Side-chain swaps in a nanobody against a Streptomyces DUF6415 protein

The target is a DUF6415 family natural product biosynthesis protein from Streptomyces, or possibly one domain of it.

Target sequence: MVTVTGSATTHPALAGYVCNDTATVRRALAGLRRSLAAEAVTDQVYSDLNAVLDWHADPTSDQILLITERLRATTVLLIGVVPRLVHPYPTEAMLRLLDVSARHPQPDETLGHVRRLALAVLSVLDLLGDAAP

Starting nanobody, numbered sequentially along the chain: QVQLVESGGGLVQAGASLRLSCAASGSSPSTVVVSGGWYRQAPGKQRELVAAIKVAGGITNYADSVKGRFTISRDRAKNMVYLQMNSLKPEDTAVYYCNFKGYYDTDRIDSWGQGTQVTVSS

The predicted pose of the binder on its target:
Amino acid sequence: MVTVTGSATTHPALAGYVCNDTATVRRALAGLRRSLAAEAVTDQVYSDLNAVLDWHADPTSDQILLITERLRATTVLLIGVVPRLVHPYPTEAMLRLLDVSARHPQPDETLGHVRRLALAVLSVLDLLGDAAP
Amino acid sequence: QVQLVESGGGLVQAGASLRLSCAASGSSPSTVVVSGGWYRQAPGKQRELVAAIKVAGGITNYADSVKGRFTISRDRAKNMVYLQMNSLKPEDTAVYYCNFKGYYDTDRIDSWGQGTQVTVSS
């Protein structure tokens, strides 16, 4: 991790406060990344994705409407957390997600729309890697 | 579009273990995989599901005949799906096929590998 120790002289009594354990730092960073991702990615998000993307899924009209609104809310939360978790920023994936989230489908297109929204959300979740629960 | 390559099959004795691997390649940015799975087909029998894993959330599903002995897992970063097969029985002898289900744009895709032979001798 640290390749340069050219800092000013460290007082001997303070030497014990510098944590150089790469494994401990890595674990702490992983924990912070998971905590940030959890602001947007909950068990409900995965349940919703499965309810519309499972190969044999047959969601009701009420489920489609509810899941659409929850995935739109998730999209808003992802706007806040993705810049802090994914480098470089995934501009194309986020623009696609925002575009789908903003569309209002005709009543006979609601299933196709919620699936496109769910796929766009899933594509962003894939970029979060181990941070996602 | 998505090409699947299985590996890890072979001939083993009853009670042994094998690990099957499935690599997906040739995908495009428009392709979203939603599940991976392993199916098997023994001579004279229909292809049956062995294990599946959903990409979202990692939820797994197993055939009753393999529960407790087989474990499906994935490596999201490498686009890999694995099947760890423990305590193998002669009844597990079959060609094992990797399967990815997903979407290209809005169209469903259902991609299959060529299969890998697993033979378990008594």

All structures and binding changes here come from a computational model, and none is measured.

The first mutant puts serine in place of Gly57, a CDR2 residue that grazes the target's Tyr46. Predicted binding is about the same, so the starting nanobody remains the template for further swaps. The serine only brushes target Tyr46 and Asn50, and a new hydrogen bond from binder Arg76 to that tyrosine brings no evident benefit.

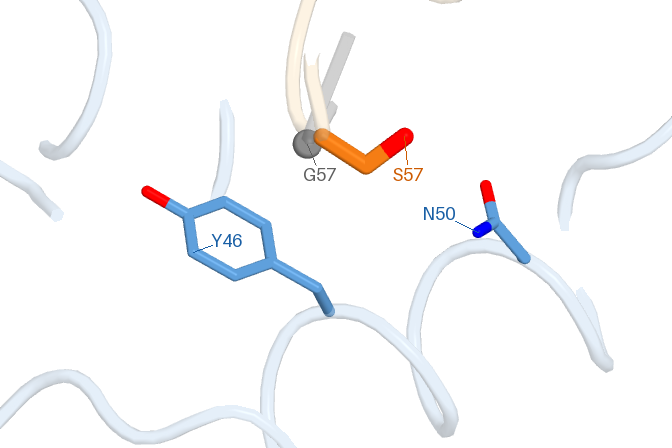
Serine in place of Gly57 near target Tyr46 and Asn50, with the old residue gray, the new one orange and the target's residues blue. Only one of the repeated predictions is pictured each time, with dashes for its possible hydrogen bonds; the text counts only contacts that most of the models share.

The next mutant has tryptophan in place of both Val34 in CDR1, which rests on target Leu53, and Ala56 in CDR2, which meets target Leu49 and Leu122. The pair is expected to neither help nor hurt, and is set aside. Both rings reach widely across the target, Trp34 to residues including Leu49 and Asp54, and Trp56 to Tyr46 and Leu125 among others. Touching more surface does not by itself improve a design.

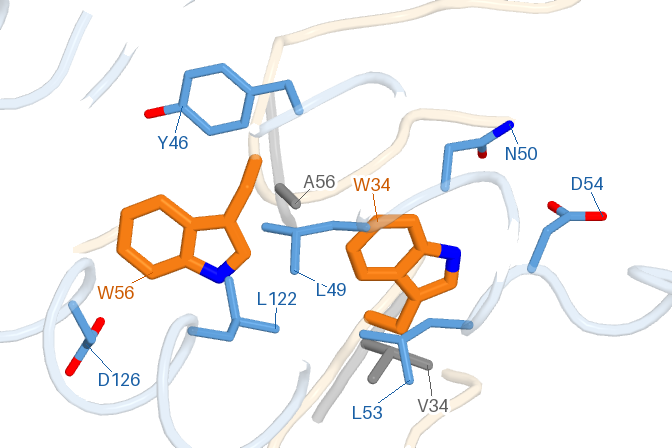
Tryptophan in place of Val34 and Ala56, with target Tyr46, Leu49, Leu53 and Leu122.

Arginine in place of Lys54 in CDR2 comes with lysine in place of Arg108 in CDR3. Lys54 forms a salt bridge with target Asp54, while Arg108 lies against target Trp55, near the like charge of target Arg115. Predicted binding hardly moves, and the template stays. Arg54 loses the bridge and Lys108 hydrogen-bonds to the Trp55 backbone, so loss and gain may cancel.

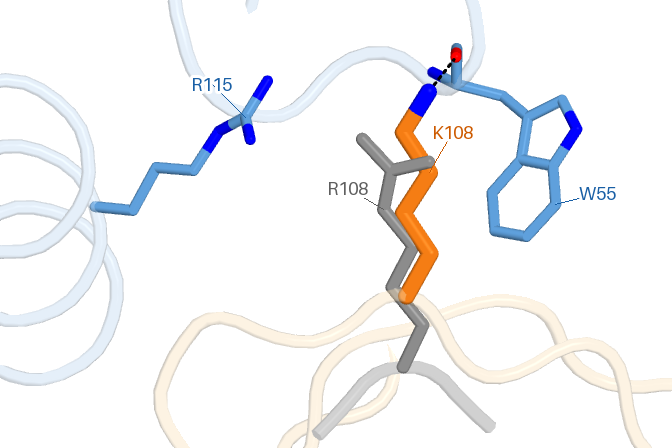
Lysine in place of Arg108, beside target Trp55 and Arg115.

Now threonine goes in place of Ser30, a CDR1 residue with no steady partner, and isoleucine in place of Thr106, which leans from CDR3 on target Arg116. This is predicted to strengthen binding greatly, and the mutant becomes the template. Thr30 skims target Arg96, and Ile106 covers target Gly112 as well as Arg116. Elsewhere, binder Ala56 gains a backbone hydrogen bond to target Asn50, binder Tyr103 reaches target Trp55, and binder Arg76 trades packing against target Asp126 for a hydrogen bond to the target's Gly129 backbone. Isoleucine may suit the hydrocarbon stretch of Arg116, but neither swap can be credited alone.

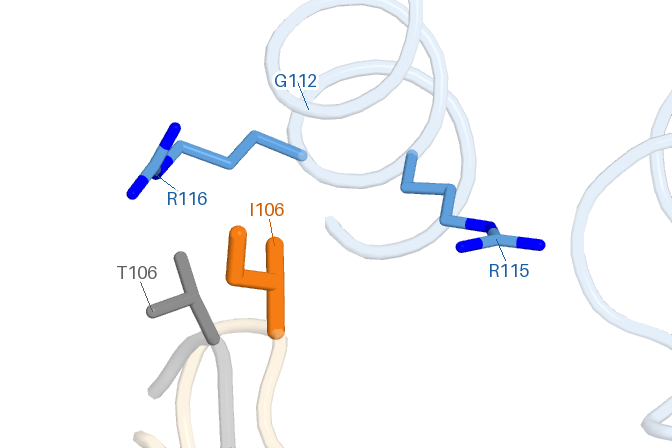
Isoleucine in place of Thr106, with target Gly112, Arg115 and Arg116.

Lysine in place of Ala56 is paired with phenylalanine in place of Tyr103 in CDR3. The alanine contacts target Leu49 and Asn50. The tyrosine sits among target Leu53, Trp55 and Leu119 and hydrogen-bonds to the Leu53 backbone. The swaps are predicted to destabilize the complex severely and are dropped. No reliable bound structure emerges, so a lost hydroxyl bond and a charge beside nonpolar Leu49 are only possible causes.

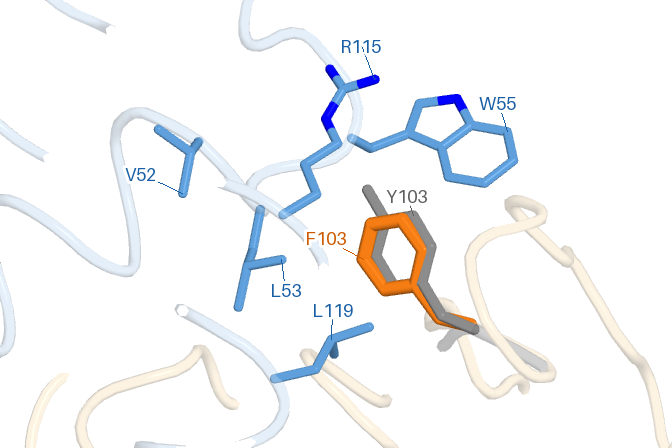
Phenylalanine in place of Tyr103, with target Leu53, Trp55 and Leu119.

Another mutant carries glycine in place of Ala56, next to target Leu49 and Asn50, and glutamate in place of Asp105, the CDR3 salt-bridge partner of target Arg116. With little predicted effect, the template stands. Gly56 only brushes target Tyr46, and Glu105 gives up the bridge to graze target Leu119. Binder Val55 takes over the backbone hydrogen bond to Asn50, which may cushion the change.

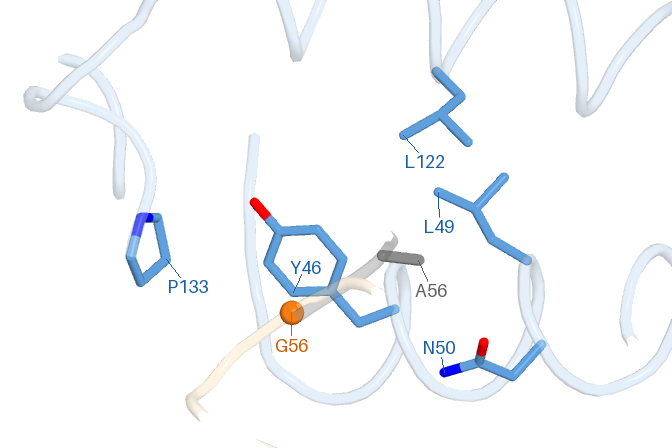
Glycine in place of Ala56, with target Tyr46, Leu49, Asn50 and Leu122.

Within CDR3, arginine in place of Lys101 accompanies methionine in place of Tyr103. Both old residues touch target Trp55, and the tyrosine also holds target Leu53 and Leu119. The combination is expected to hurt badly and is not kept. Arg101 retains Trp55 and adds a hydrogen bond to target His56. Met103 stays against the leucines and reaches target Arg115, but loses Trp55 and the bond to the Leu53 backbone. Losing the tyrosine is a plausible cause, though binder Arg74 also loses its salt bridge to target Asp126.

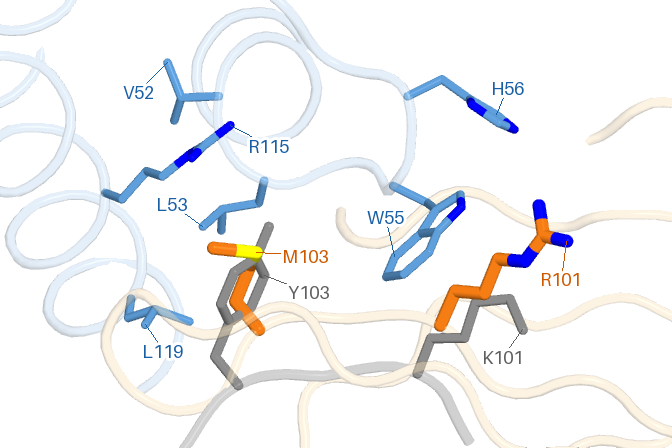
Methionine in place of Tyr103 and arginine in place of Lys101, with target Leu53, Trp55, His56 and Leu119.

A single swap puts tryptophan in place of Asp110, another CDR3 residue lying against target Trp55. It is predicted to weaken binding sharply, so aspartate stays. Trp110 still meets Trp55, but binder Val34, Val55 and Arg74 part from target Leu53, Leu122 and Asp126, respectively. The large ring probably shifts how the whole nanobody sits.

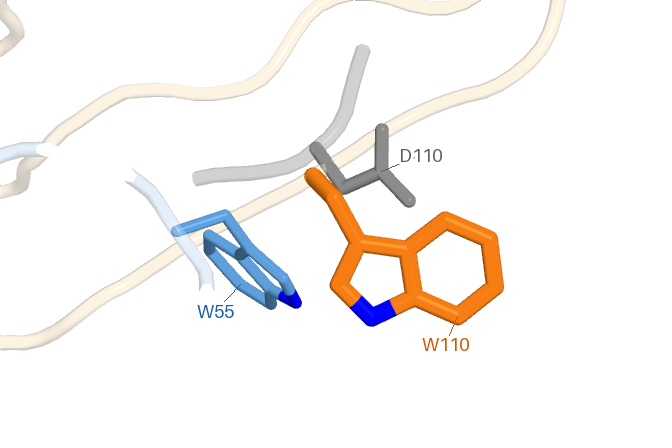
Tryptophan in place of Asp110, beside target Trp55.

Threonine returns in place of Ile106, which covers target Gly112 and Arg116, along with proline in place of Arg108, which rests on target Trp55 and bonds to its backbone. Predicted stability is essentially unchanged, as is the template. Thr106 keeps only Arg116, and Pro108 touches Trp55 without the hydrogen bond. Removing a positive charge near target Arg115 may offset the losses, or Ile106 may matter less than its contacts suggest.

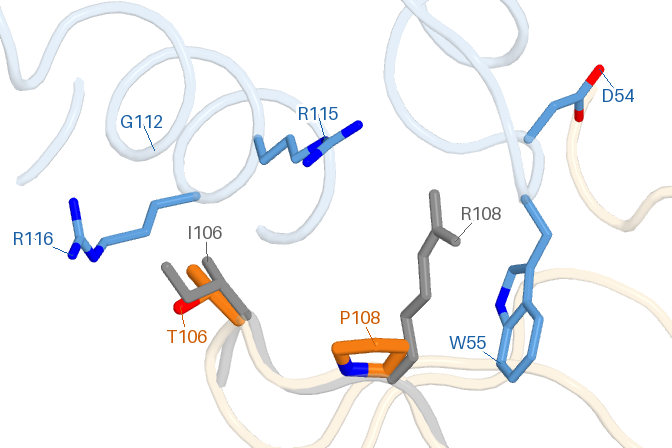
Proline in place of Arg108 and threonine in place of Ile106, with target Trp55, Gly112, Arg115 and Arg116.

Phenylalanine in place of Tyr103 now comes with proline in place of Asp105. The old residues supply the hydrogen bond to target Leu53 and the salt bridge to target Arg116. This mutant is predicted to destabilize the complex greatly and is discarded. Its bound geometry is too uncertain to read. Since the bridge has been lost before without predicted cost, suspicion falls on the missing hydroxyl, or on proline constraining the loop.

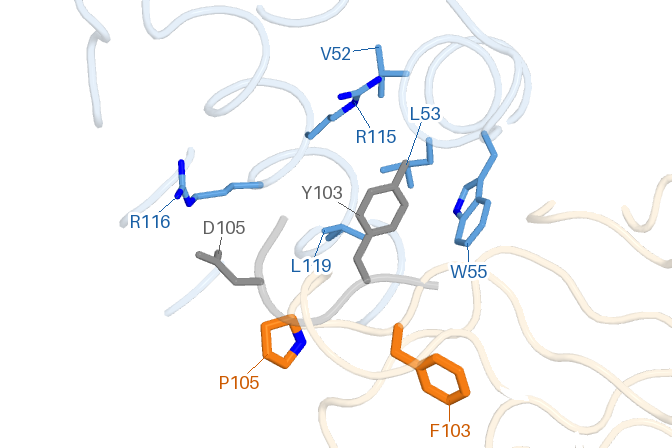
Phenylalanine in place of Tyr103 and proline in place of Asp105, overlaid on the template's pose near target Leu53, Trp55, Arg116 and Leu119.

Isoleucine in place of Val34 adds one carbon to a CDR1 side chain resting on target Leu53. The swap is predicted to strengthen binding and enters the template. Ile34 has the same partner, so the gain may reflect a snugger nonpolar fit.

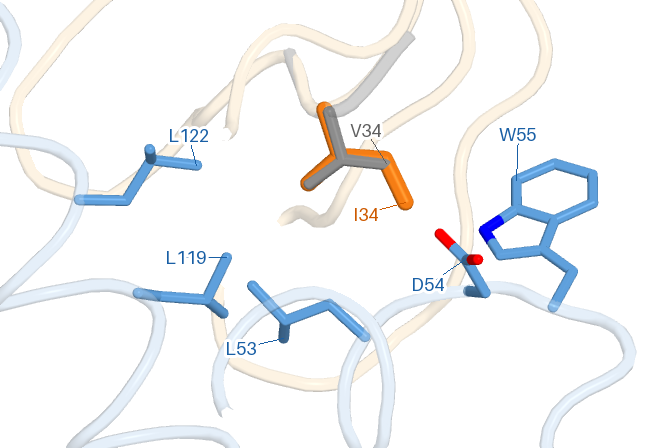
Isoleucine in place of Val34, with target Leu53, Leu119 and Leu122.

Aspartate in place of Pro29, which lies against target Arg96 from CDR1, is combined with arginine in place of Asp105, the partner of target Arg116. No real change in binding is expected, and neither is adopted. Asp29 forms a salt bridge with Arg96 but sits near the target's negative Glu92, while Arg105 loses its bridge and just skims target Leu119. The electrostatic changes may balance.

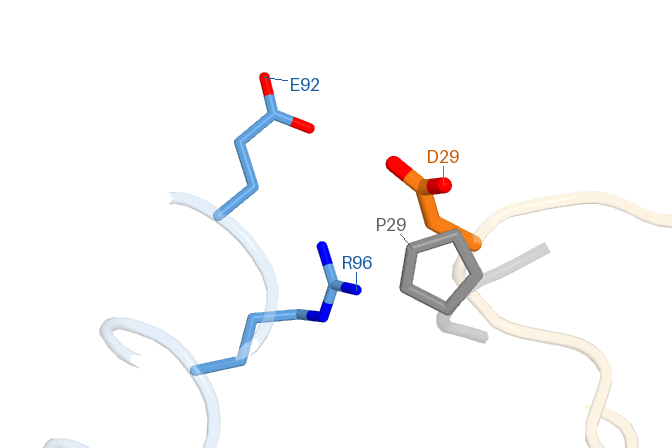
Aspartate in place of Pro29, with target Glu92 and Arg96.

Next come tyrosine in place of Ala56, which contacts target Leu49 and Asn50, and glutamine in place of Arg108, which holds target Trp55. Together they are expected to hurt a great deal, and the template is retained. Tyr56 spreads over target Tyr46, Leu49, Asn50 and Leu122, and binder Val55 loses Leu122. Gln108 still touches Trp55, but both swapped positions lose their hydrogen bonds. The contacts offer no clear explanation, since earlier mutants tolerate tryptophan at 56 and proline at 108.

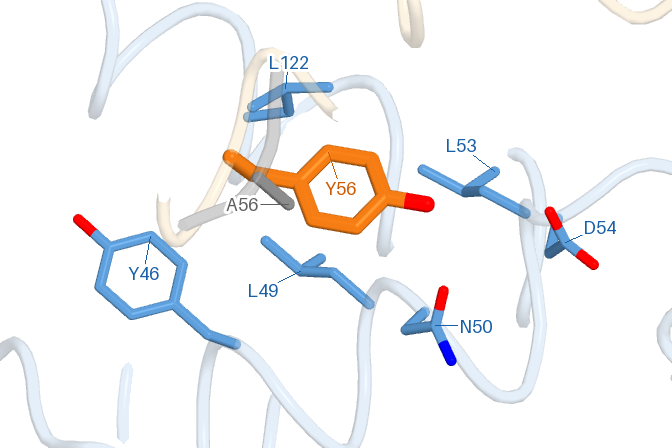
Tyrosine in place of Ala56, with target Tyr46, Leu49, Asn50 and Leu122.

Tyrosine in place of Ile34 and leucine in place of Asp110 alter residues that touch target Leu53 and Trp55, respectively. The pair is predicted to weaken binding greatly and is left behind. The mutant cannot be placed reliably on the target. Losing Asp110 would fit the earlier result at that position, though the ring at 34 could also contribute.

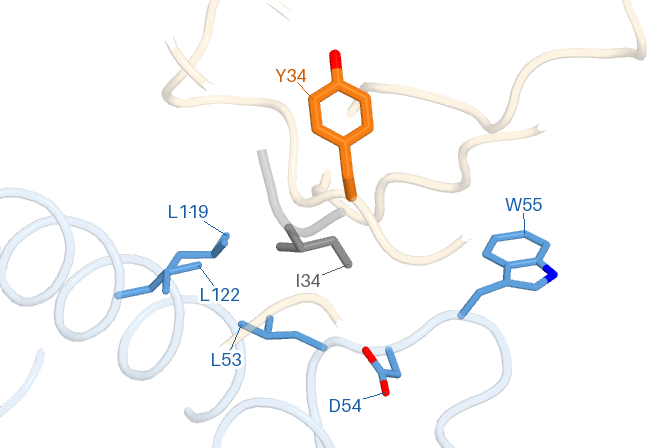
Tyrosine in place of Ile34, with target Leu53, Trp55 and Leu122.

Leucine in place of Gly36 in CDR1 comes with serine in place of Gly102 in CDR3. Gly36 has no lasting contact with the target, and Gly102 only grazes its Trp55. The swaps are predicted to stabilize the complex, and both join the template. Neither adds a contact, and binder Arg76 loses its bond to target Gly129, so the interface does not explain the gain. Replacing flexible glycines might steady the nanobody itself.

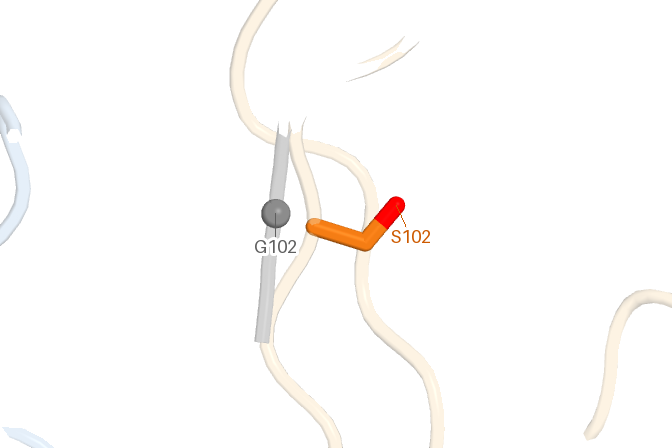
Serine in place of Gly102, with no target residue near enough to draw.

That mutant is the best design overall. It carries Thr30, Ile34, Leu36, Ser102 and Ile106, and is predicted to bind far more strongly than the starting nanobody, through a confidently modelled interface.

Final sequence: QVQLVESGGGLVQAGASLRLSCAASGSSPTTVVISLGWYRQAPGKQRELVAAIKVAGGITNYADSVKGRFTISRDRAKNMVYLQMNSLKPEDTAVYYCNFKSYYDIDRIDSWGQGTQVTVSS

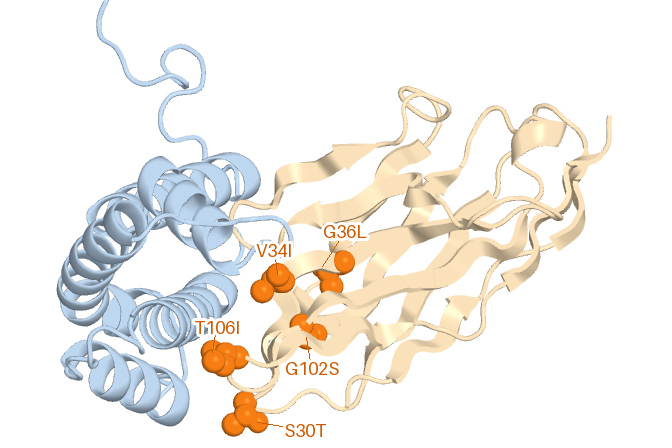
The final complex, with the target pale blue, the nanobody pale orange and the side chains that differ from the start as orange spheres.

The predictions favor a binder that covers the target's Leu49, Leu53, Leu119 and Leu122 with modest nonpolar side chains, here Val32, Ile34, Val55 and Ala56. Isoleucine at 34 is the only gain traced to a single swap. Thr30 with Ile106, and Leu36 with Ser102, are favored as pairs. Around target Trp55, the binder sets Lys101, Tyr103, Arg108 and Asp110, with the tyrosine offering both a ring for packing and a hydroxyl for the target's backbone.

Complementary charges complete the site: binder Lys54 faces target Asp54, framework Arg74 and Arg76 face target Asp126, and binder Asp105 faces target Arg116, although binder positions 54, 105 and 108 tolerate some change. The predictions give no reason to put large aromatic rings at binder positions 34 or 56. Above all, they argue against replacing Tyr103 or Asp110: every mutant lacking either is predicted to bind far more weakly, though only Asp110 is tested alone.